# A nanobody against a Leifsonia siderophore-interacting protein

The target is a siderophore-interacting protein C-terminal domain-containing protein from Leifsonia, possibly just one domain of it.

Target sequence: MPAHFLLVGDETDLPVLQPLVSRLPVDAYGQIYLEVRDGMDAMIWPVPPGIQVTWLVRGDRHAARGDLAMRAVAAWIDEWMPEAMGEEQAPFVMWLGCRGNTRADAVFGDLGARIESRRAHPGAA

Starting nanobody, numbered sequentially along the chain: QVQLVESGGGLVQAGGSLRLSCAASGRTLSTYVVGWFRQAQGKEREFVATIRWSTGITYYTNSVKGRFTISRDDATNTVYLQMNSLKPEDTAIYYCAAFEVDDRLIGPVYPFMDYWGQGTQVTVSS

Backbone model:
Amino acid sequence: MPAHFLLVGDETDLPVLQPLVSRLPVDAYGQIYLEVRDGMDAMIWPVPPGIQVTWLVRGDRHAARGDLAMRAVAAWIDEWMPEAMGEEQAPFVMWLGCRGNTRADAVFGDLGARIESRRAHPGAA
Amino acid sequence: QVQLVESGGGLVQAGGSLRLSCAASGRTLSTYVVGWFRQAQGKEREFVATIRWSTGITYYTNSVKGRFTISRDDATNTVYLQMNSLKPEDTAIYYCAAFEVDDRLIGPVYPFMDYWGQGTQVTVSS
Repeated sequence: MPAHFLLVGDETDLPVLQPLVSRLPVDAYGQIYLEVRDGMDAMIWPVPPGIQVTWLVRGDRHAARGDLAMRAVAAWIDEWMPEAMGEEQAPFVMWLGCRGNTRADAVFGDLGARIESRRAHPGAA
Repeated sequence: QVQLVESGGGLVQAGGSLRLSCAASGRTLSTYVVGWFRQAQGKEREFVATIRWSTGITYYTNSVKGRFTISRDDATNTVYLQMNSLKPEDTAIYYCAAFEVDDRLIGPVYPFMDYWGQGTQVTVSS
């Protein structure tokens, strides 16, 4: 069963994200959200057919770095996570960047902990 | 870099038990996810189990849940796979694999494995 991916970052995360993206299985599906200040949304990222890359451009309103990424993650969780919380479900693989933004660090860290704890049976073998 | 060496494979009767070991050298595994994969003759390699070293959180493929247990030993930088109630369909070459992770990567990471051992044969006779 293919894994469901959510990879989220800003321009400072590209050196970490590019290697991960290059390793996605051919049958991977899911979303990559890239928050950028400008112009970088013209980059081409070779991805499997089931992966959609969405650029989150901050524009000239000076949104804090990480704000658009956090909103994208929240919407994604609302859409996909109820199904994924089952122990028997296809694995979710998430990478939630924007490191250095205090709010994003707290939100993404808490979210990761909650997701792992709801899978609750660490090796119920 | 990380070097992985599997051991503990062999021939065992159905219903029996076997423990595989994967010793790592070069670096400690504290920032890694380590796992076991297997490949039966004529089939694609499949995920068996992983453990995130820092948290102890594990994932298993459905066919081994309840029979196999992955564990780790910090003192020896070693990962184990305890295999109980073995069946002929468990016959395969078992590979240890590892991927360095940070606190931003969540979930099973078996698609990303970087370092692989040479494999150890497990044969389960009926």

Every structure and every shift in binding here comes from computation, not experiment.

## The middle of CDR3

Problem: The binder's P108 rests against target P91. What does P108->L do?

Solution: Predicted binding is about the same, so the starting design remains the incumbent. Leucine only grazes target F92 and V93, suggesting that the proline's contact is dispensable.

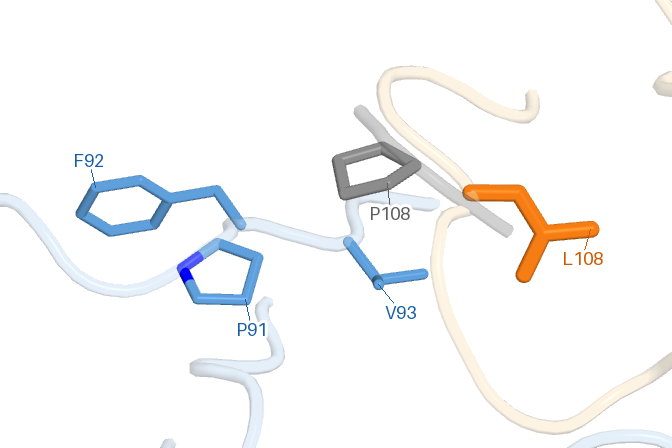
P108->L beside target P91, F92 and V93, with the old side chain gray, the new one orange and target residues blue. Each close-up shows one of several predicted models, with close polar atoms joined by dashes; a bond that most other predictions lack is treated as absent in the text.

Problem: The backbone of binder G107 hydrogen-bonds to target E116. How does G107->V fare?

Solution: The variant is far less likely to bind, by the model, which cannot place it reliably. The loop may need glycine's small size or backbone freedom.

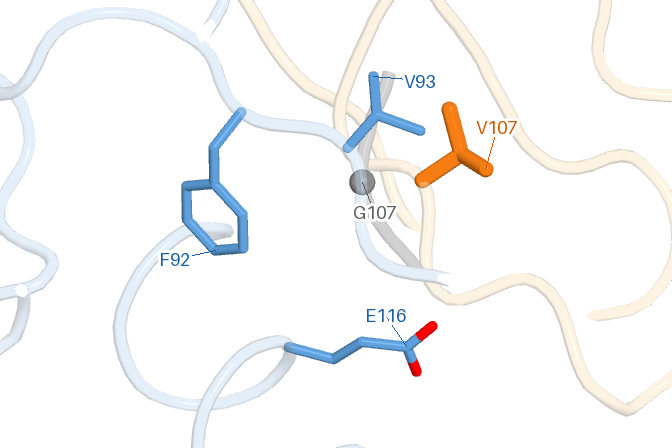
G107->V with target F92, V93 and E116.

Problem: Binder P111 lies against target F5 and P25. What follows from P111->H?

Solution: This is a better predicted binder and becomes the incumbent. Histidine keeps both partners, while binder D102 gains a salt bridge to target R99 and binder F112 loses target L24. A flat aromatic ring may suit the F5 and P25 surface, though the contacts do not settle the cause.

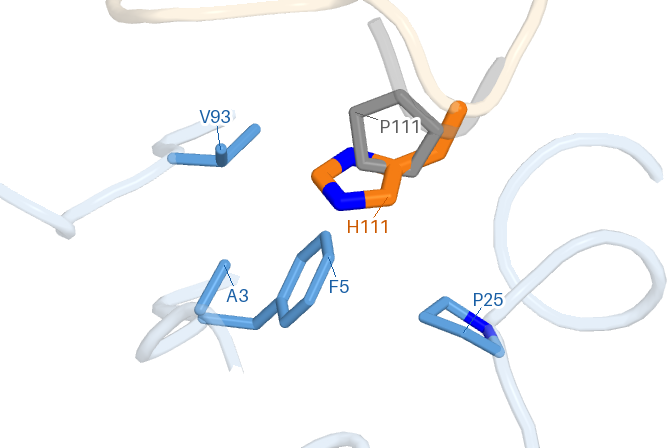
P111->H with target A3, F5, P25 and V93.

## CDR2 and the strand around target W95

Problem: In CDR2, binder Y59 hydrogen-bonds to target E116 and leans on R119. What happens with Y59->P?

Solution: Predicted binding is weaker. Proline makes no lasting contact, probably because it lacks tyrosine's reach and hydroxyl; it may also strain the backbone.

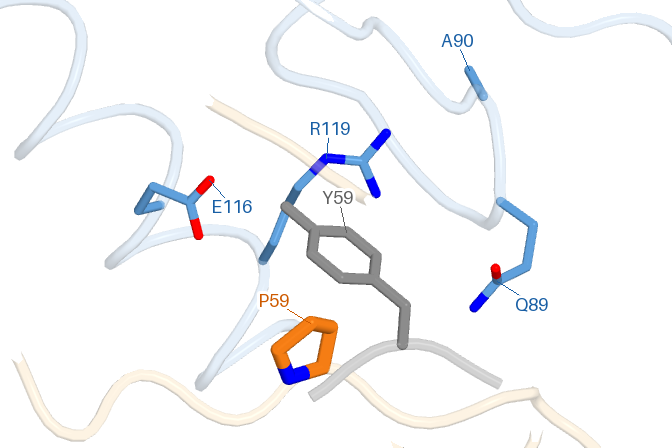
Y59->P with target E116 and R119.

Problem: Binder R104 touches target W95, L96 and R99, pairs backbone to backbone with L96, and hydrogen-bonds to the L96 and G97 main chain. It forms a salt bridge with target D105 but sits near the like charge of R99. What does R104->W bring?

Solution: Predicted binding holds level. Tryptophan keeps the packing and backbone pairing, but the arginine's other bonds go, as do the salt bridges from binder D102 and D103 to target R99. Relief from repulsion may offset those losses.

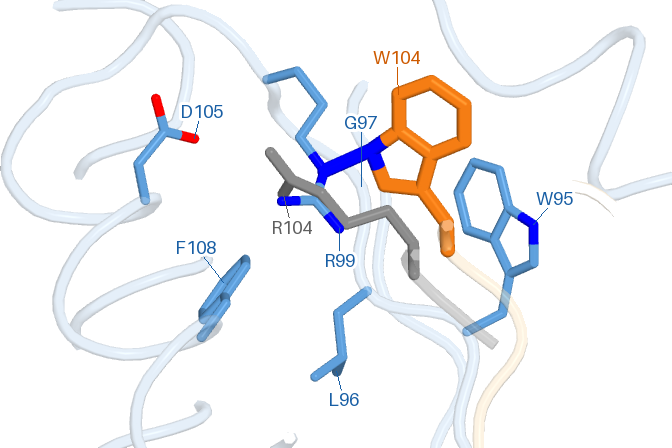
R104->W with target W95, L96, G97, R99 and D105.

Problem: Binder D102 hydrogen-bonds to target W95 and forms a salt bridge with R99. How does D102->Q compare?

Solution: It is a poorer predicted binder. Glutamine merely brushes target V16, L20 and W95, and binder R104 loses its backbone pairing with target L96. The short aspartate may hold this stretch in register.

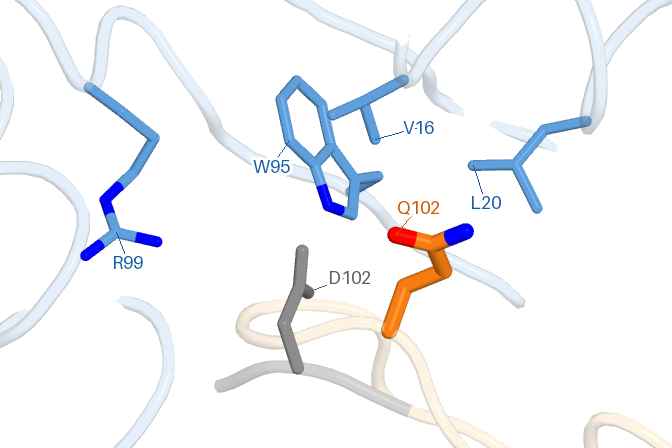
D102->Q with target V16, L20, W95 and R99.

Problem: What if that same aspartate, bonded to target W95 and R99, undergoes D102->Y?

Solution: Predicted binding weakens. Tyrosine settles against target L20, but the aspartate's bonds and the backbone pairing with target L96 vanish. A new hydrophobic contact apparently cannot replace that anchoring.

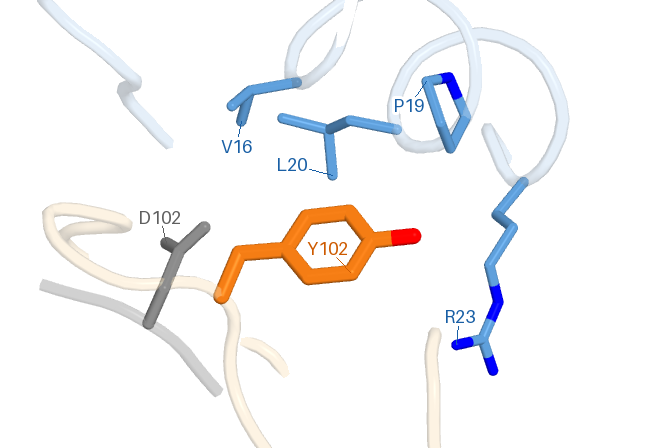
D102->Y with target V16, P19, L20 and R23, the old binder laid onto the new pose.

Problem: In the incumbent, binder T58 only skims target R119. What comes of T58->K?

Solution: The variant is about as likely to bind, by the model. Lysine glances off target R119, H121 and P122, as expected of a peripheral position.

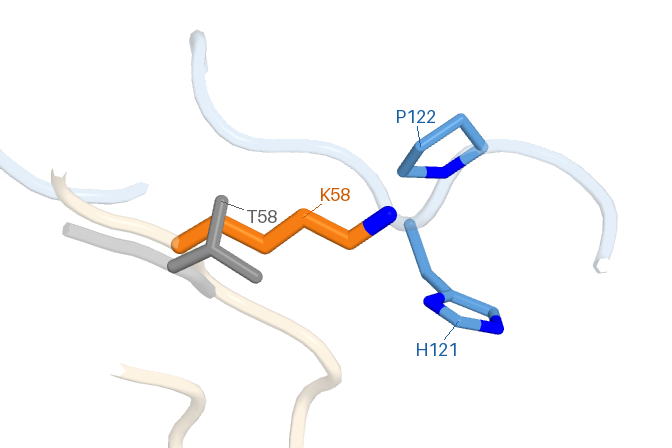
T58->K with target H121 and P122.

## CDR3 along the target's helices

Problem: Binder G107 meets target E116 through a backbone hydrogen bond. What is the effect of G107->E?

Solution: Predicted binding is far weaker. Glutamate lodges against target F92 and R119, the binder sits differently, and the E116 bond is gone. Since valine also fares badly, crowding or backbone strain is a likelier cause than charge alone.

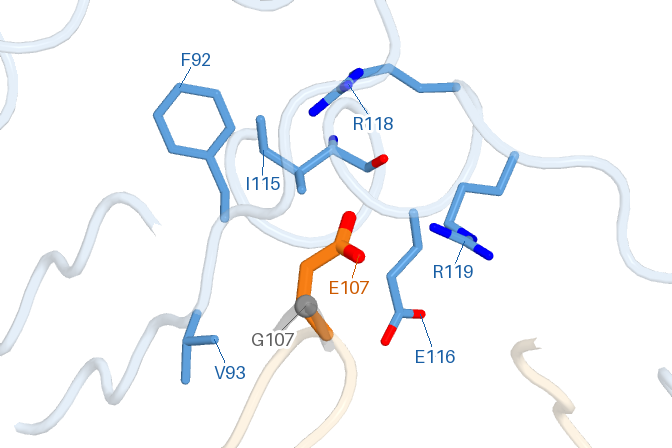
G107->E with target F92, V93, I115, E116 and R119.

Problem: Binder Y110 now has just a fleeting contact with target M1. Does Y110->H matter?

Solution: Predicted binding hardly moves. Histidine finds no regular partner, so this side chain probably contributes little.

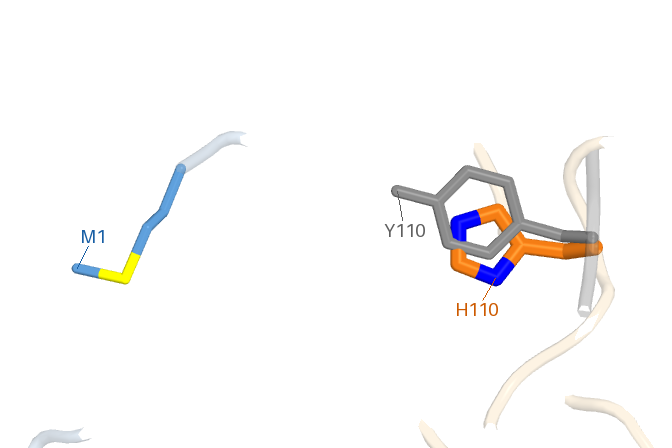
Y110->H with target M1.

Problem: Binder F99 lightly touches target L20 and R23. Where does F99->M lead?

Solution: The result is a comparable predicted binder. Methionine makes no persistent contact, but there seems to be little to lose.

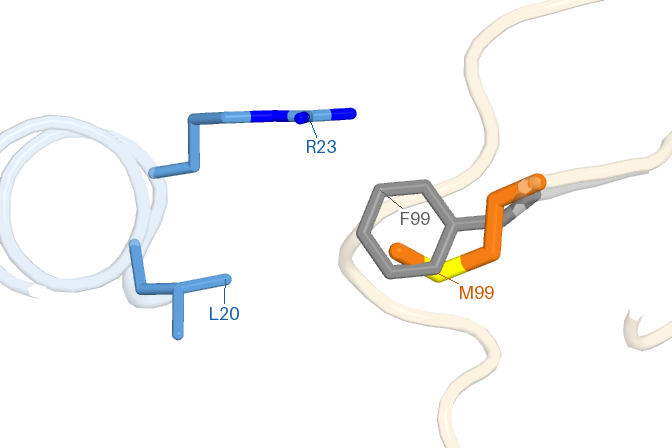
F99->M with target L20 and R23.

Problem: Binder F112 nestles against target L20 and R23, and its backbone hydrogen-bonds to R23. What does F112->D do?

Solution: The variant is less likely to bind, by the model. Aspartate scarcely reaches R23, and the binder repositions, bringing its Y110 against target F5, L20 and R23. Despite the nearby positive charge, this patch appears to favor a large nonpolar ring.

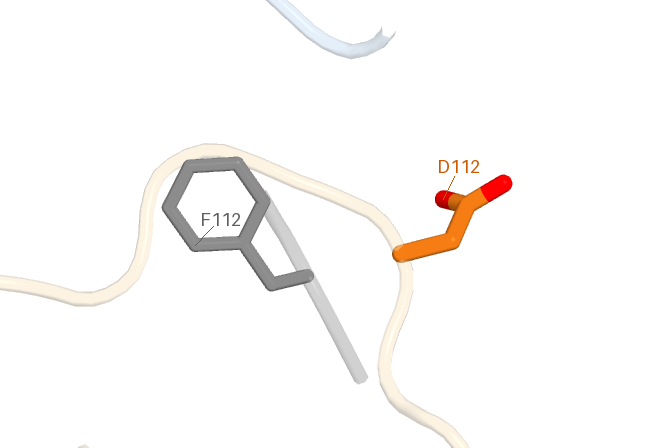
F112->D, with the old binder laid onto the new pose.

## The contacts around target E116, R23 and R99

Problem: In CDR2, binder R52 forms a salt bridge with target E116. How does R52->M fare?

Solution: It is a poorer predicted binder. Methionine keeps no hold on the target, and binder I57 loses target A120. The missing positive charge opposite E116 is a plausible cause.

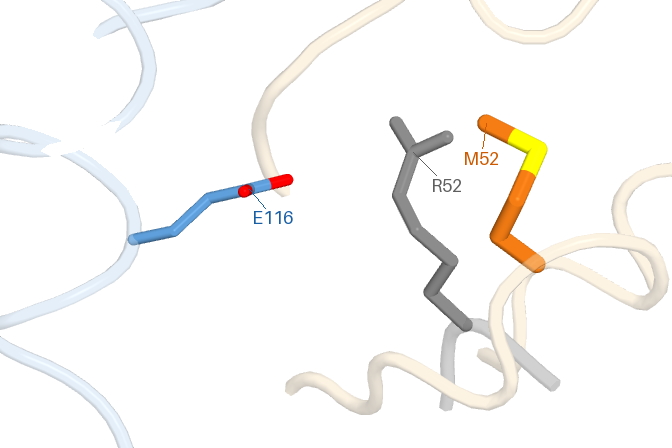
R52->M with target E116.

Problem: Binder M113 makes only marginal contact with target R23. What happens with M113->Y?

Solution: Predicted binding is weaker. Tyrosine's contact is equally marginal, so it does not explain the result. Binder R104 loses hydrogen bonds to the target's L96 and G97 main chain, hinting that the bulkier ring disturbs the loop indirectly.

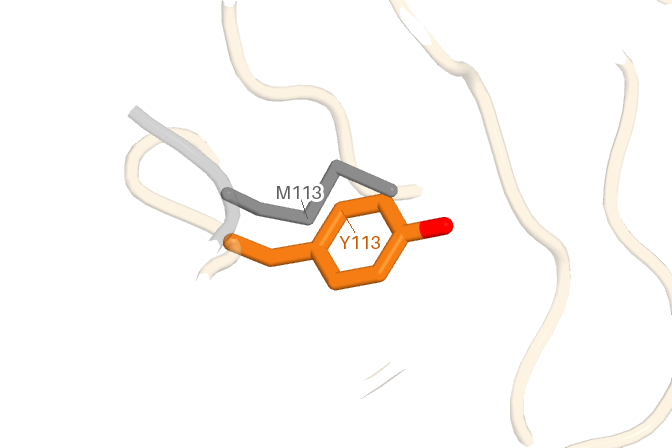
The binder's M113->Y change in close-up.

Problem: Binder R104 lies along target W95, L96 and R99, bonded to L96, G97 and D105. What does R104->F give?

Solution: Predicted binding is essentially unchanged. Phenylalanine covers target W95, L96, G97 and R99 and preserves the backbone pairing. As with tryptophan, the salt bridges to target D105 and R99 disappear, perhaps balanced by reduced repulsion.

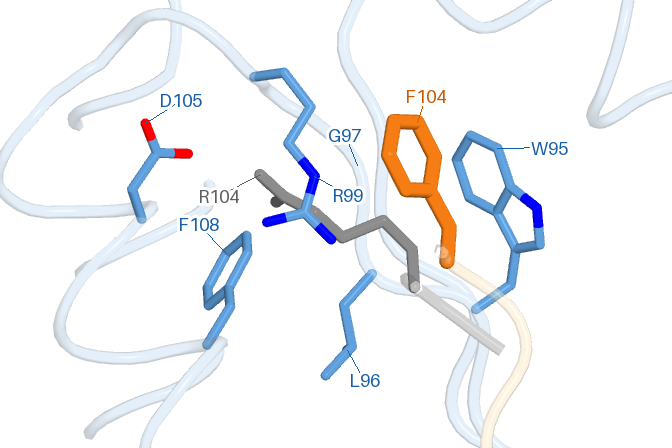
R104->F with target W95, L96, G97, R99 and D105.

Problem: That binder arginine pairs with target D105 while facing the positive R99. What about R104->N?

Solution: Predicted binding is stronger, and this variant becomes the incumbent. Asparagine retains the packing and the L96 backbone pairing and adds a hydrogen bond to target R99. The same salt bridges are lost, along with the bond from binder G107 to target E116. Both aromatics also remove the like charge without benefit, so the new hydrogen bond or the smaller size probably makes the difference.

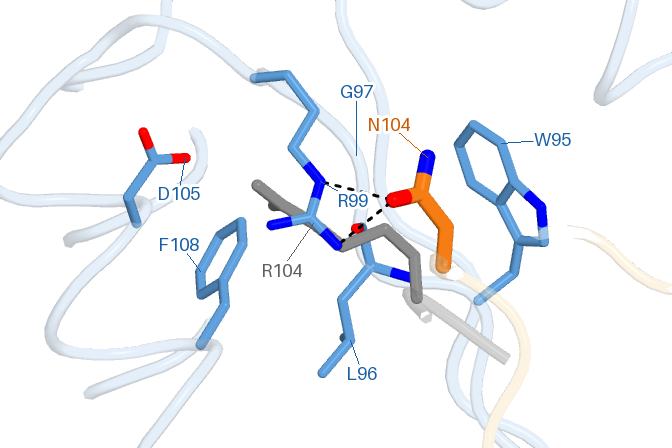
R104->N with target W95, L96, G97, R99 and D105.

Problem: In this incumbent, binder R52 only grazes target E116. What follows from R52->L?

Solution: It is a far poorer predicted binder, with no dependable placement on the target. So faint a contact does not explain this. Together with methionine, it suggests that arginine supplies useful charge or supports the binder's own loops.

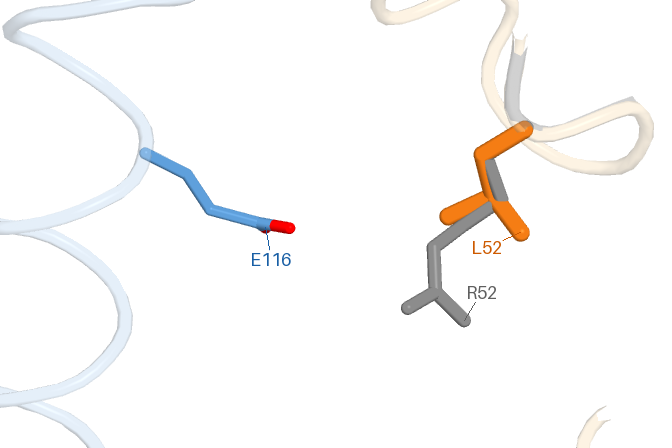
R52->L with target E116, the variant laid onto the earlier design's pose.

Problem: Binder D114 forms a salt bridge with target R23. What is the effect of D114->W?

Solution: Predicted binding is far weaker, and the model finds no convincing arrangement of the complex. Tryptophan cannot form the salt bridge, and its bulk may also upset the base of CDR3.

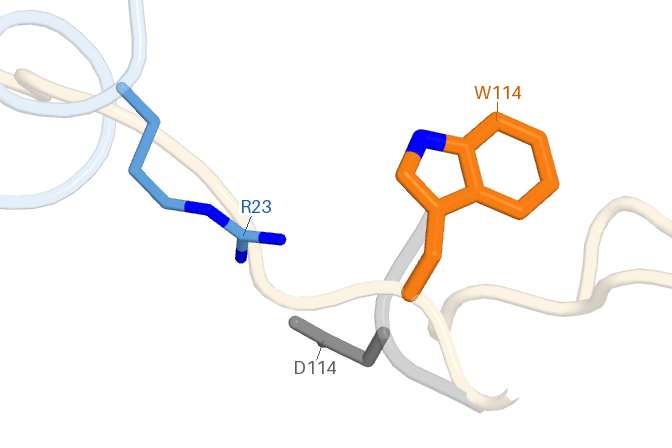
D114->W with target R23, the variant laid onto the earlier design's pose.

## What the target favors

The best design carries P111->H/R104->N. It is a far better predicted binder than the start, with a moderately confident modelled interface.

Final sequence: QVQLVESGGGLVQAGGSLRLSCAASGRTLSTYVVGWFRQAQGKEREFVATIRWSTGITYYTNSVKGRFTISRDDATNTVYLQMNSLKPEDTAIYYCAAFEVDDNLIGPVYHFMDYWGQGTQVTVSS

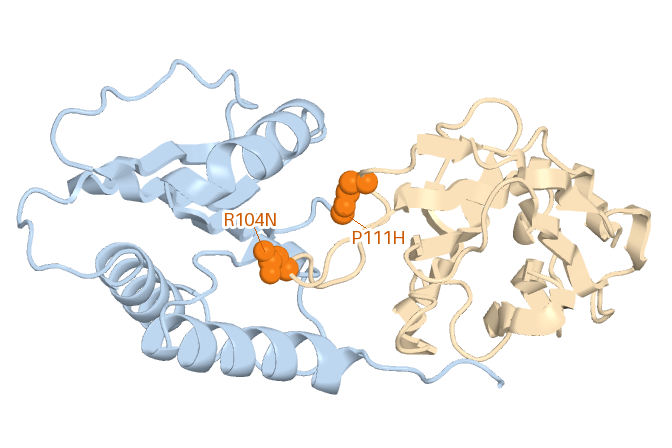
The final complex, with the target pale blue, the binder pale orange and the changed side chains as orange spheres.

The predictions favor a CDR3 that lies along the target's strand, with binder I106 and N104 pairing through their backbones with target M94 and L96. Binder D102 and L105 meet target W95, while I106 also reaches the helix at target G112, I115 and E116. Binder position 102 prefers the short, acidic aspartate, and 104 does best with a small, neutral side chain that can hydrogen-bond to target R99.

Around target F5, L20, R23 and P25, the model favors rings at binder H111 and F112, with acidic D114 opposite R23. In CDR2, it favors keeping positive R52 near target E116 and aromatic Y59 against target R119.

Binder positions 58, 99, 108 and 110 tolerate the changes tried, without predicted gain. The predictions argue against adding a side chain at binder G107, putting nonpolar residues at 52 or proline at 59, lengthening 102, making 112 acidic, or placing bulky rings at 113 or 114.